The site on this bacterial endonuclease posed a problem of mixed chemistry. Its strands set greasy valine and isoleucine side chains beside a pair of glutamates, while nearby helices presented aromatic and basic groups. An antibody Fv had to cover the nonpolar surface without leaving buried charges or backbone groups unpaired.

Target sequence: MYYIYAIVSEVDQRIYVGFTTDVQKRLKEHNNGKTTSTKGYRPWNILVVEEVTNREEARKREKYLKSGIGKEYLKRHRDT

Starting Fv: VH: QVQLQESGPGLVKPSETLSLTCTVSGFIVSFFYLHWVRQAPGKGLEWLGVINPSGRTLYNTPFTSRLTISVDTSKNQFSLKLSSVTAADTAVYYCARENDTYFEHWGQGTLVTVSS VL: EIVLTQSPDFQSVTPKEKVTITCRASQSVGTYLHWYQQKPDQSPKLLIKHISTLESGIPSRFSGSGSGTDFTLTINSLEAEDAATYYCQQLKDLRVTFGQGTKLEIK

Predicted complex (target, then binder):
Amino acid sequence: MYYIYAIVSEVDQRIYVGFTTDVQKRLKEHNNGKTTSTKGYRPWNILVVEEVTNREEARKREKYLKSGIGKEYLKRHRDT
Amino acid sequence: QVQLQESGPGLVKPSETLSLTCTVSGFIVSFFYLHWVRQAPGKGLEWLGVINPSGRTLYNTPFTSRLTISVDTSKNQFSLKLSSVTAADTAVYYCARENDTYFEHWGQGTLVTVSS
Amino acid sequence: EIVLTQSPDFQSVTPKEKVTITCRASQSVGTYLHWYQQKPDQSPKLLIKHISTLESGIPSRFSGSGSGTDFTLTINSLEAEDAATYYCQQLKDLRVTFGQGTKLEIK
């Protein structure tokens, strides 16, 4: 079981998108400074989590959510 | 492995507060958008509201003054309180988890009857 | 508020026939339109997500189509176990609405 996740920075509200098999573990890694692109903007909070059935679908969904249209979808969720 | 289950009193007196808990397993309650939906006997599905991972809520307009949805992260539960109930609030109440705008995981539903 | 209107409200159908149920939205819902089946005393069951994507484990006789404001659920060869109530659902603008439901019964 794969999960797509989007997290939001408490520092400047920027959004990071990734996928993982364990969201809780991955969120802790981000907040412990183990990911270069996110360590400077800690702490991070969950914005969206989605189930996907396999890795290929996870990569497709990740790519979509990183696109301009996908980012607007995530920003709408952040701003509610 | 994902499971949601509603629990609470099946009978509530008019003017009192209906209170339900959704206990979940297989996921962390604070990571998902979590909804309450109800269905009066013989009627259609009616959306009540949602709570998001940040703890913010959005309620269906007729319920904004009476409805509270909350999360207890320590118990991996979320709950519904509906105040000042009448017979019109008699329904089966469902909790459901959102995935990309649709609901693939629902509780089994619990009937709540509002009667003297 | 986005209102979803289904048609028909009720239909009595013969096995093996093609069944078509429509859902009309009061404004465009993009791809955020989904279909559910509900049998008596059961929770709703997701059939089709995002207009036309069949949920895993759902028989291929079910299909969905449409765009904008007009959507259709089709059962190409009805089986007895398909007797149920069907709902469309949208979540384009953060507020959920459901259609009023379409009840299918077997003749």
């Amino acid at each position: 079981m794969y999960y797509i996740y989007a997290i939001v920075s408490e520092v400047d509200q920027r959004i990071y998108v990734g996928f993982t098999t364990d969201v809780q573990k991955r969120l802790k890694e981000h907040n412990n400074g183990k990911t270069t692109s996110t360590k400077g903007y800690r702490p991070w909070n969950i914005l969206v989590v989605e189930e996907v059935t396999n890795r290929e679908e996870a990569r497709k969904r990740e790519k979509y959510l990183k696109s301009g249209i996908g980012k607007e979808y995530l920003k709408r969720h952040r701003d509610t | 492995q994902v499971q949601l289950q509603e629990s609470g009193p099946g009978l509530v007196k008019p003017s009192e507060t209906l209170s339900l808990t959704c206990t979940v397993s297989g996921f962390i309650v604070s990571f998902f958008y979590l909804h309450w939906v109800r269905q009066a006997p013989g009627k259609g599905l009616e959306w009540l509201g949602v709570i998001n991972p940040s703890g913010r809520t959005l309620y269906n307009t007729p319920f904004t003054s009476r409805l509270t949805i909350s999360v207890d992260t320590s118990k991996n539960q979320f709950s519904l309180k509906l105040s000042s109930v009448t017979a019109a609030d008699t329904a089966v109440y469902y909790c459901a988890r959102e995935n990309d705008t649709y609901f693939e995981h629902w509780g089994q539903g619990t009937l709540v009857t509002v009667s003297s | 508020e986005i209102v979803l209107t289904q048609s028909p409200d009720f239909q009595s159908v013969t096995p093996k026939e093609k069944v078509t149920i429509t859902c009309r939205a009061s404004q465009s819902v993009g791809t955020y339109l989904h279909w559910y089946q509900q049998k008596p005393d059961q929770s709703p069951k997701l059939l089709i997500k995002h207009i036309s994507t069949l949920e895993s484990g759902i028989p291929s006789r079910f299909s969905g189509s449409g765009s904008g404001t007009d959507f259709t659920l089709t059962i190409n060869s009805l089986e007895a176990e398909d007797a149920a109530t069907y709902y469309c659902q949208q979540l384009k603008d953060l507020r959920v609405t459901f259609g009023q439901g379409t009840k299918l019964e077997i003749k």

All structures and binding effects described here were computed estimates that only experiments could confirm. Numbering is sequential along each chain; binder residues carry VH or VL, and residues without a chain label belong to the target.

## Candidate 1: VH G26Y

VH G26Y, in CDR-H1, left computed binding essentially unchanged. The glycine had grazed target Tyr3, and the tyrosine found no lasting partner. A new contact between VL Leu94 and Arg76 brought no evident benefit, and the starting design remained the running best.

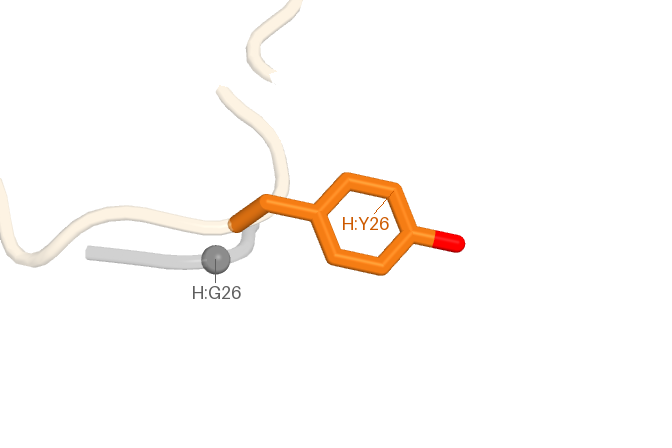
VH G26Y is shown with the old residue gray and the new one orange; target residues, blue in close-ups, are too distant to appear here. Dashes in these pictures mark polar contacts in a single prediction; a bond that most other predictions lack is treated as absent in the text.

## Candidate 2: VH N99Y

VH N99Y, in CDR-H3, was predicted to diminish binding sharply. The asparagine had rested against Glu50 and Glu51 and hydrogen-bonded to the Glu51 backbone. With tyrosine, the complex had no reliable arrangement, suggesting that a long ring could not replace a short amide beside this strand.

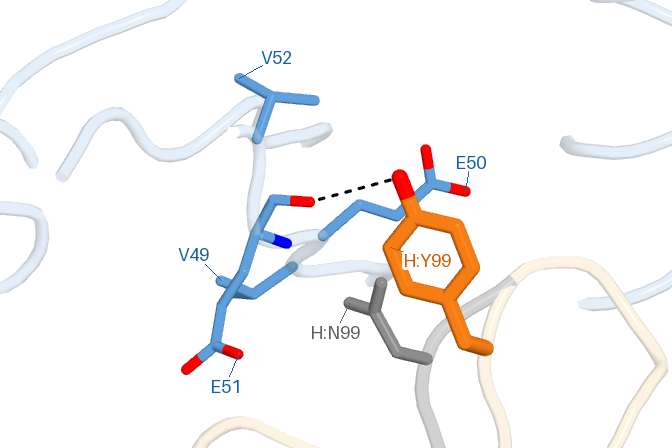
VH N99Y is shown with target Val49, Glu50, Glu51 and Val52.

## Candidate 3: VH N99W

With VH N99W, computed binding went far down. The model could not place this Fv with confidence, so no new contacts could be assigned. Tryptophan can donate a hydrogen bond, but its bulky indole probably could not reproduce the asparagine's approach to the Glu51 backbone.

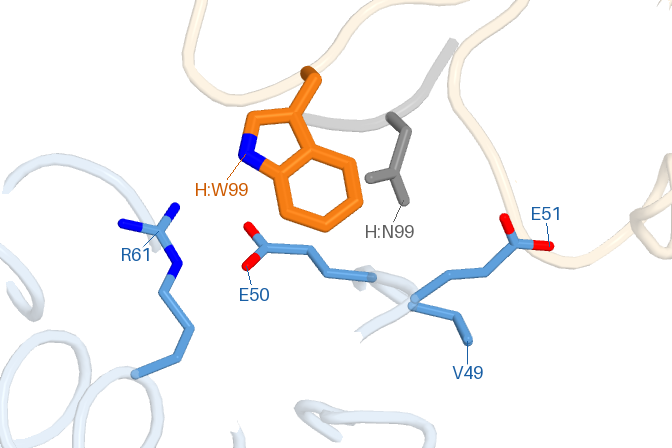
VH N99W appears beside target Val49, Glu50, Glu51 and Arg61.

## Candidate 4: VH N99H

VH N99H was predicted to diminish binding greatly. Histidine still touched Glu50 but lost both the contact and the hydrogen bond with Glu51. VH Asp100 also lost its packing against Glu50, and new interactions between VL Tyr32 and Arg76 did not compensate. Even a smaller, polar ring seemed a poor substitute for the amide.

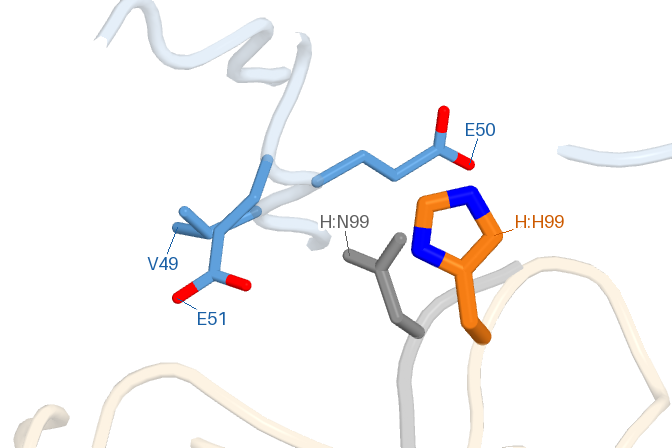
VH N99H is drawn with target Val49, Glu50 and Glu51.

## Candidate 5: VH F32L

Computed binding went down steeply with VH F32L in CDR-H1. The phenylalanine had lain against Val49, whereas the leucine variant gave no trustworthy binding geometry. Both side chains are hydrophobic, so the ring's reach or flat shape may have mattered. The starting design was still the running best.

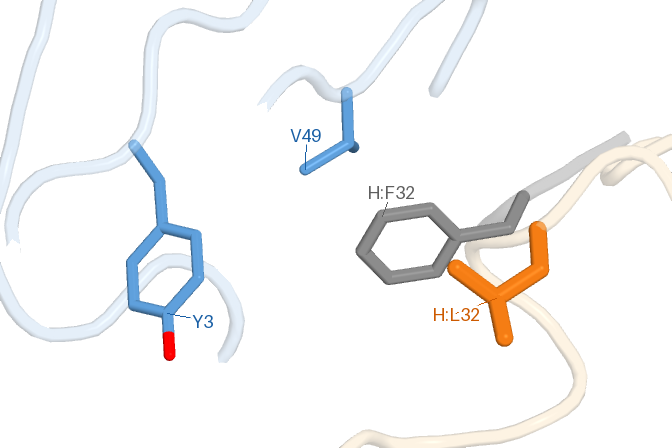
VH F32L is shown near target Tyr3 and Val49.

## Candidate 6: VL Y32V

VL Y32V, in CDR-L1, was predicted to boost binding and became the running best. The tyrosine had leaned on target Tyr73, while the smaller valine made no persistent target contact. That aromatic pairing was apparently dispensable, although the contacts did not explain the gain.

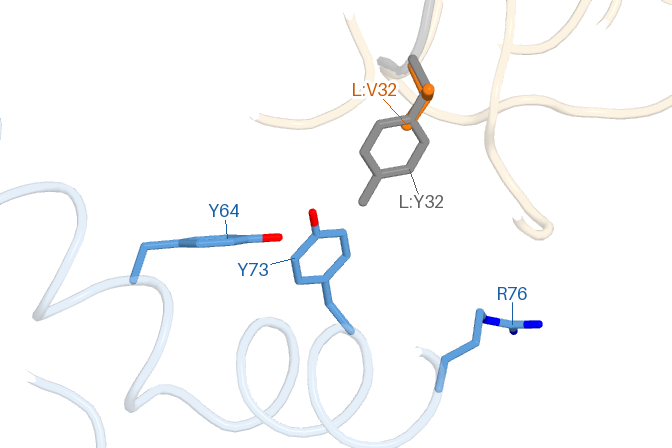
VL Y32V appears with target Tyr64, Tyr73 and Arg76.

## Candidate 7: VH F31K

VH F31K, in CDR-H1, sent computed binding far down. In the running best, the phenylalanine covered Val23, Gln24, Leu27 and Ile46, a mostly nonpolar patch. The lysine variant could not be positioned reliably. Covering this patch with a charged side chain would likely cost hydration without supplying a countercharge.

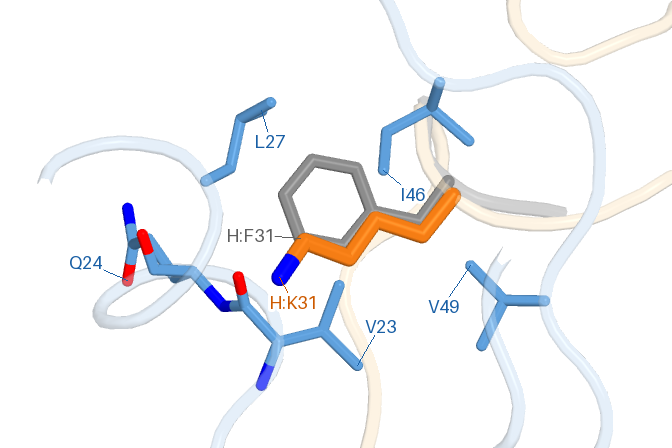
VH F31K, overlaid on the earlier design's pose, is shown with target Val23, Gln24, Leu27, Ile46 and Val49.

## Candidate 8: VH N99Y

VH N99Y, now on the design carrying VL Val32, was again predicted to diminish binding sharply. Tyrosine touched Glu50 but gave up the asparagine's contact and hydrogen bond with Glu51. Elsewhere, VH Phe31 reached Val49, VH Phe32 reached Glu51 and VH Glu98 hydrogen-bonded to His77, while VH Ile28 left Gln24 and VH Asp100 left Glu50. The reshuffling suggested that the ring disturbed the wider fit.

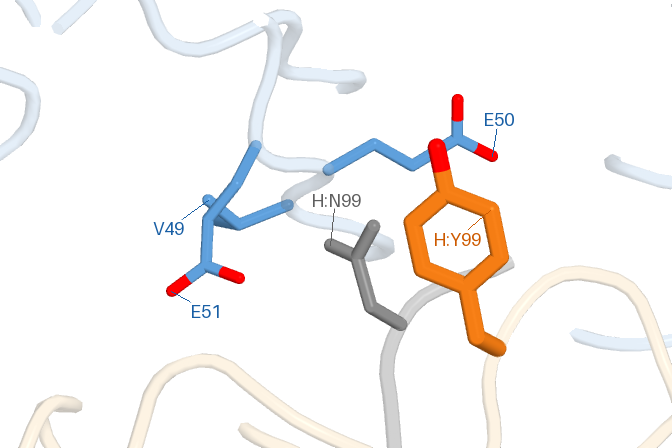
VH N99Y is drawn beside target Val49, Glu50 and Glu51.

## Candidate 9: VH R56L

Computed binding went down with VH R56L in CDR-H2, and the edit was dropped. Arginine had only brushed Arg78 and Thr80, and leucine brushed Thr80 alone, while VH Phe32 gained a contact with Tyr3. Such light contacts explained little, though a greasy side chain may have been ill suited to this edge of the interface.

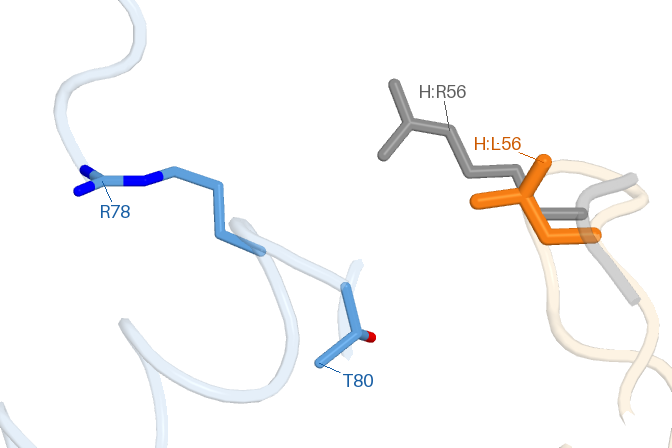
VH R56L is shown with target Arg78 and Thr80.

## Candidate 10: VH D100G + VL K92Y

Together, VH D100G + VL K92Y were predicted to boost binding, and both entered the running best. In CDR-H3, the aspartate had formed a salt bridge with Arg61 but also pressed against the like-charged Glu50. Glycine removed both interactions and only skimmed those residues and Tyr73.

In CDR-L3, the lysine had lacked a stable partner, whereas tyrosine lay against Arg76 and hydrogen-bonded to it through its own backbone. Hydrogen bonds also appeared from VH Tyr33 to the Leu47 backbone and between VH Glu98 and His77. Reduced repulsion and added packing were both plausible causes, but neither edit was tested alone.

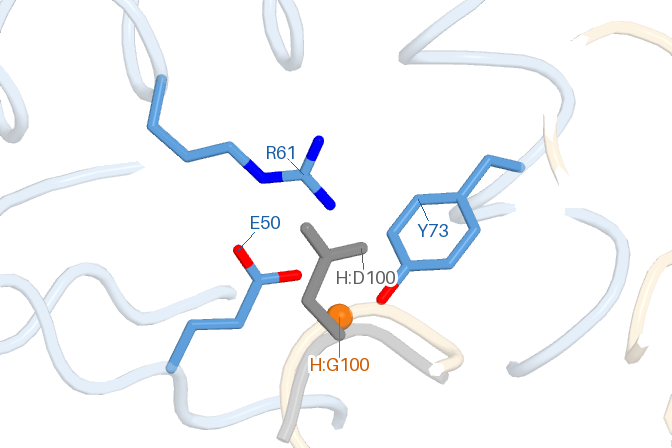
VH D100G appears with target Glu50, Arg61 and Tyr73.

## Candidate 11: VH N99Y

On the updated running best, VH N99Y drove computed binding far down once more. Asparagine had retained its Glu50 contact and its bond to the Glu51 backbone; tyrosine yielded no dependable pose. Having a flexible glycine next door evidently did not make the ring acceptable.

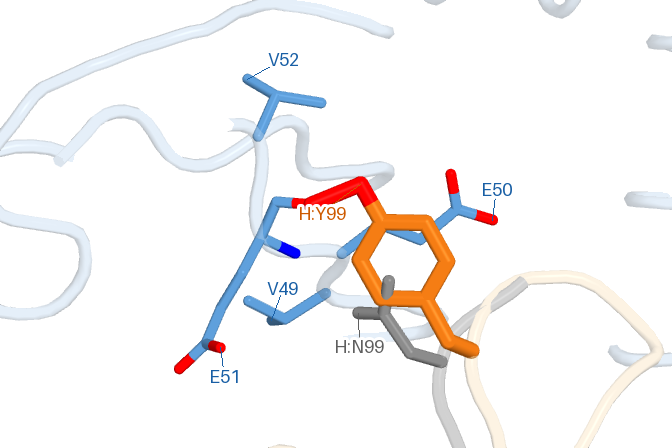
VH N99Y is shown alongside target Val49, Glu50, Glu51 and Val52.

## Candidate 12: VH R56Y

VH R56Y was predicted to diminish binding and was not kept. In the running best, arginine hydrogen-bonded to the backbone of Thr80. Tyrosine rested against that residue instead, and the bond between VH Glu98 and His77 disappeared. The added packing apparently did not repay the change in polar interactions.

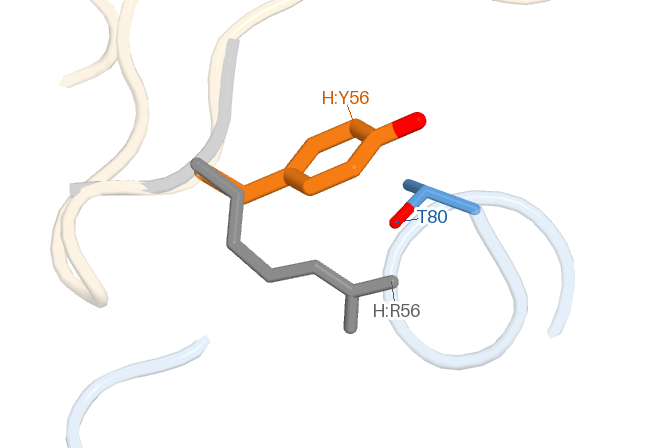
VH R56Y is drawn with target Thr80.

## Candidate 13: VH Y33W

With VH Y33W in CDR-H1, computed binding went up greatly, giving a new running best. Tryptophan preserved the tyrosine's hydrogen bond to the Leu47 backbone and its contact with His77, and added contacts with Val48 and Thr80. The indole probably suited this spot because it offered a donor while covering more surface between strand and helix.

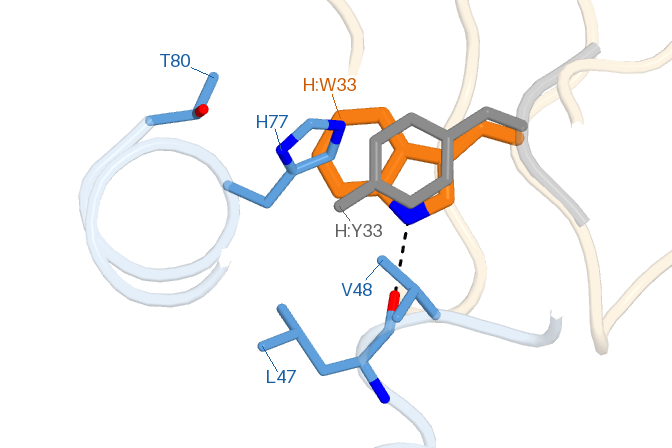
VH Y33W appears among target Leu47, Val48, His77 and Thr80.

## Candidate 14: VH R56H

VH R56H made little difference to computed binding, so the running best kept its arginine. Histidine lost the hydrogen bond to the Thr80 backbone and held no consistent target contact. That bond therefore seemed inessential. Polarity might better explain why histidine was tolerated and leucine and tyrosine were not, although each was tried in a different background.

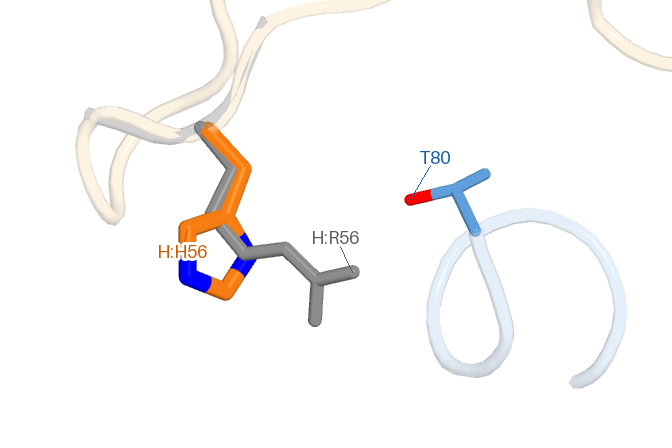
VH R56H is shown near target Thr80.

## Candidate 15: VH P53M

VH P53M, in CDR-H2, was predicted to diminish binding severely. Proline and methionine both sat against Ile46, so the contacts alone did not account for the loss. Proline's compact ring restrains the backbone and may have held the loop in a shape that flexible methionine could not maintain.

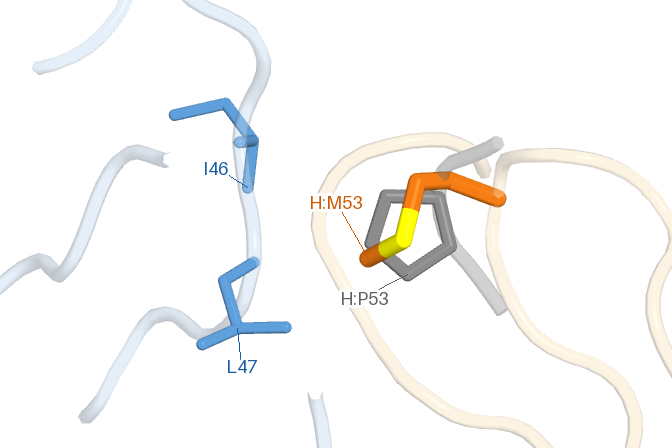
VH P53M is drawn with target Ile46 and Leu47.

## Candidate 16: VH F31L

Computed binding held about level with VH F31L, and the running best was unchanged. Leucine met Val23, Gln24 and Ile46, just as phenylalanine had. Set beside the lysine result, this suggested that the patch needed nonpolar cover but not necessarily an aromatic ring.

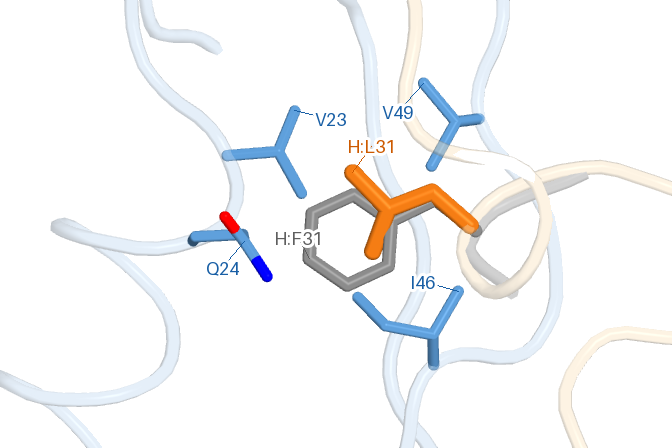
VH F31L appears with target Val23, Gln24, Ile46 and Val49.

## The resulting design and the site's preferences

Candidate 13 was the overall best. It carried VH Y33W + VH D100G + VL Y32V + VL K92Y, and its computed binding was far above that of the starting design.

Final Fv: VH: QVQLQESGPGLVKPSETLSLTCTVSGFIVSFFWLHWVRQAPGKGLEWLGVINPSGRTLYNTPFTSRLTISVDTSKNQFSLKLSSVTAADTAVYYCARENGTYFEHWGQGTLVTVSS VL: EIVLTQSPDFQSVTPKEKVTITCRASQSVGTVLHWYQQKPDQSPKLLIKHISTLESGIPSRFSGSGSGTDFTLTINSLEAEDAATYYCQQLYDLRVTFGQGTKLEIK

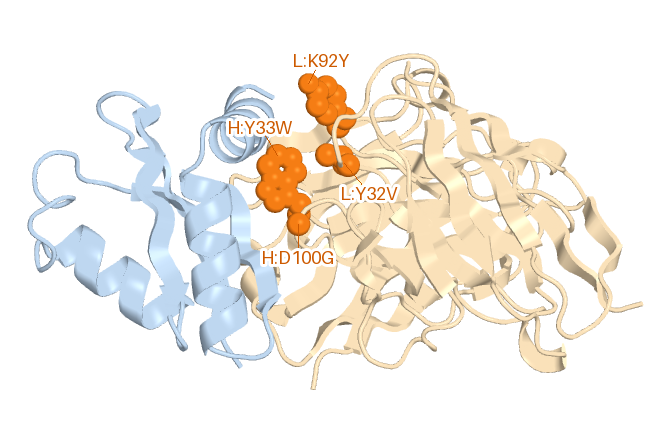
The whole final complex is shown with the target pale blue, the binder pale orange and the side chains that differ from the start as orange spheres.

The predictions favored hydrophobic cover of the strands, combined with hydrogen bonds to their backbone. Those bonds called for differently sized side chains: a small amide, VH Asn99, at Glu51, and a broad aromatic donor, VH Trp33, at Leu47. The preferred cover was phenylalanine or leucine at VH position 31 over Val23 and Ile46, VH Phe32 on Val49, and VH Pro53 against Ile46. VH Arg97 and VH His105 supplied polar partners for Glu51, though neither was varied.

Toward the helices, the predictions favored valine over tyrosine at VL position 32. They also favored VL Tyr92 against Arg76 together with VH Gly100 in place of an acid beside Glu50, a benefit shown only for the pair. VH position 56 fared best with arginine or histidine. The choices to avoid, by these estimates, were aromatic rings at VH 99, lysine at VH 31, leucine at VH 32, methionine at VH 53 and, less severely, leucine or tyrosine at VH 56.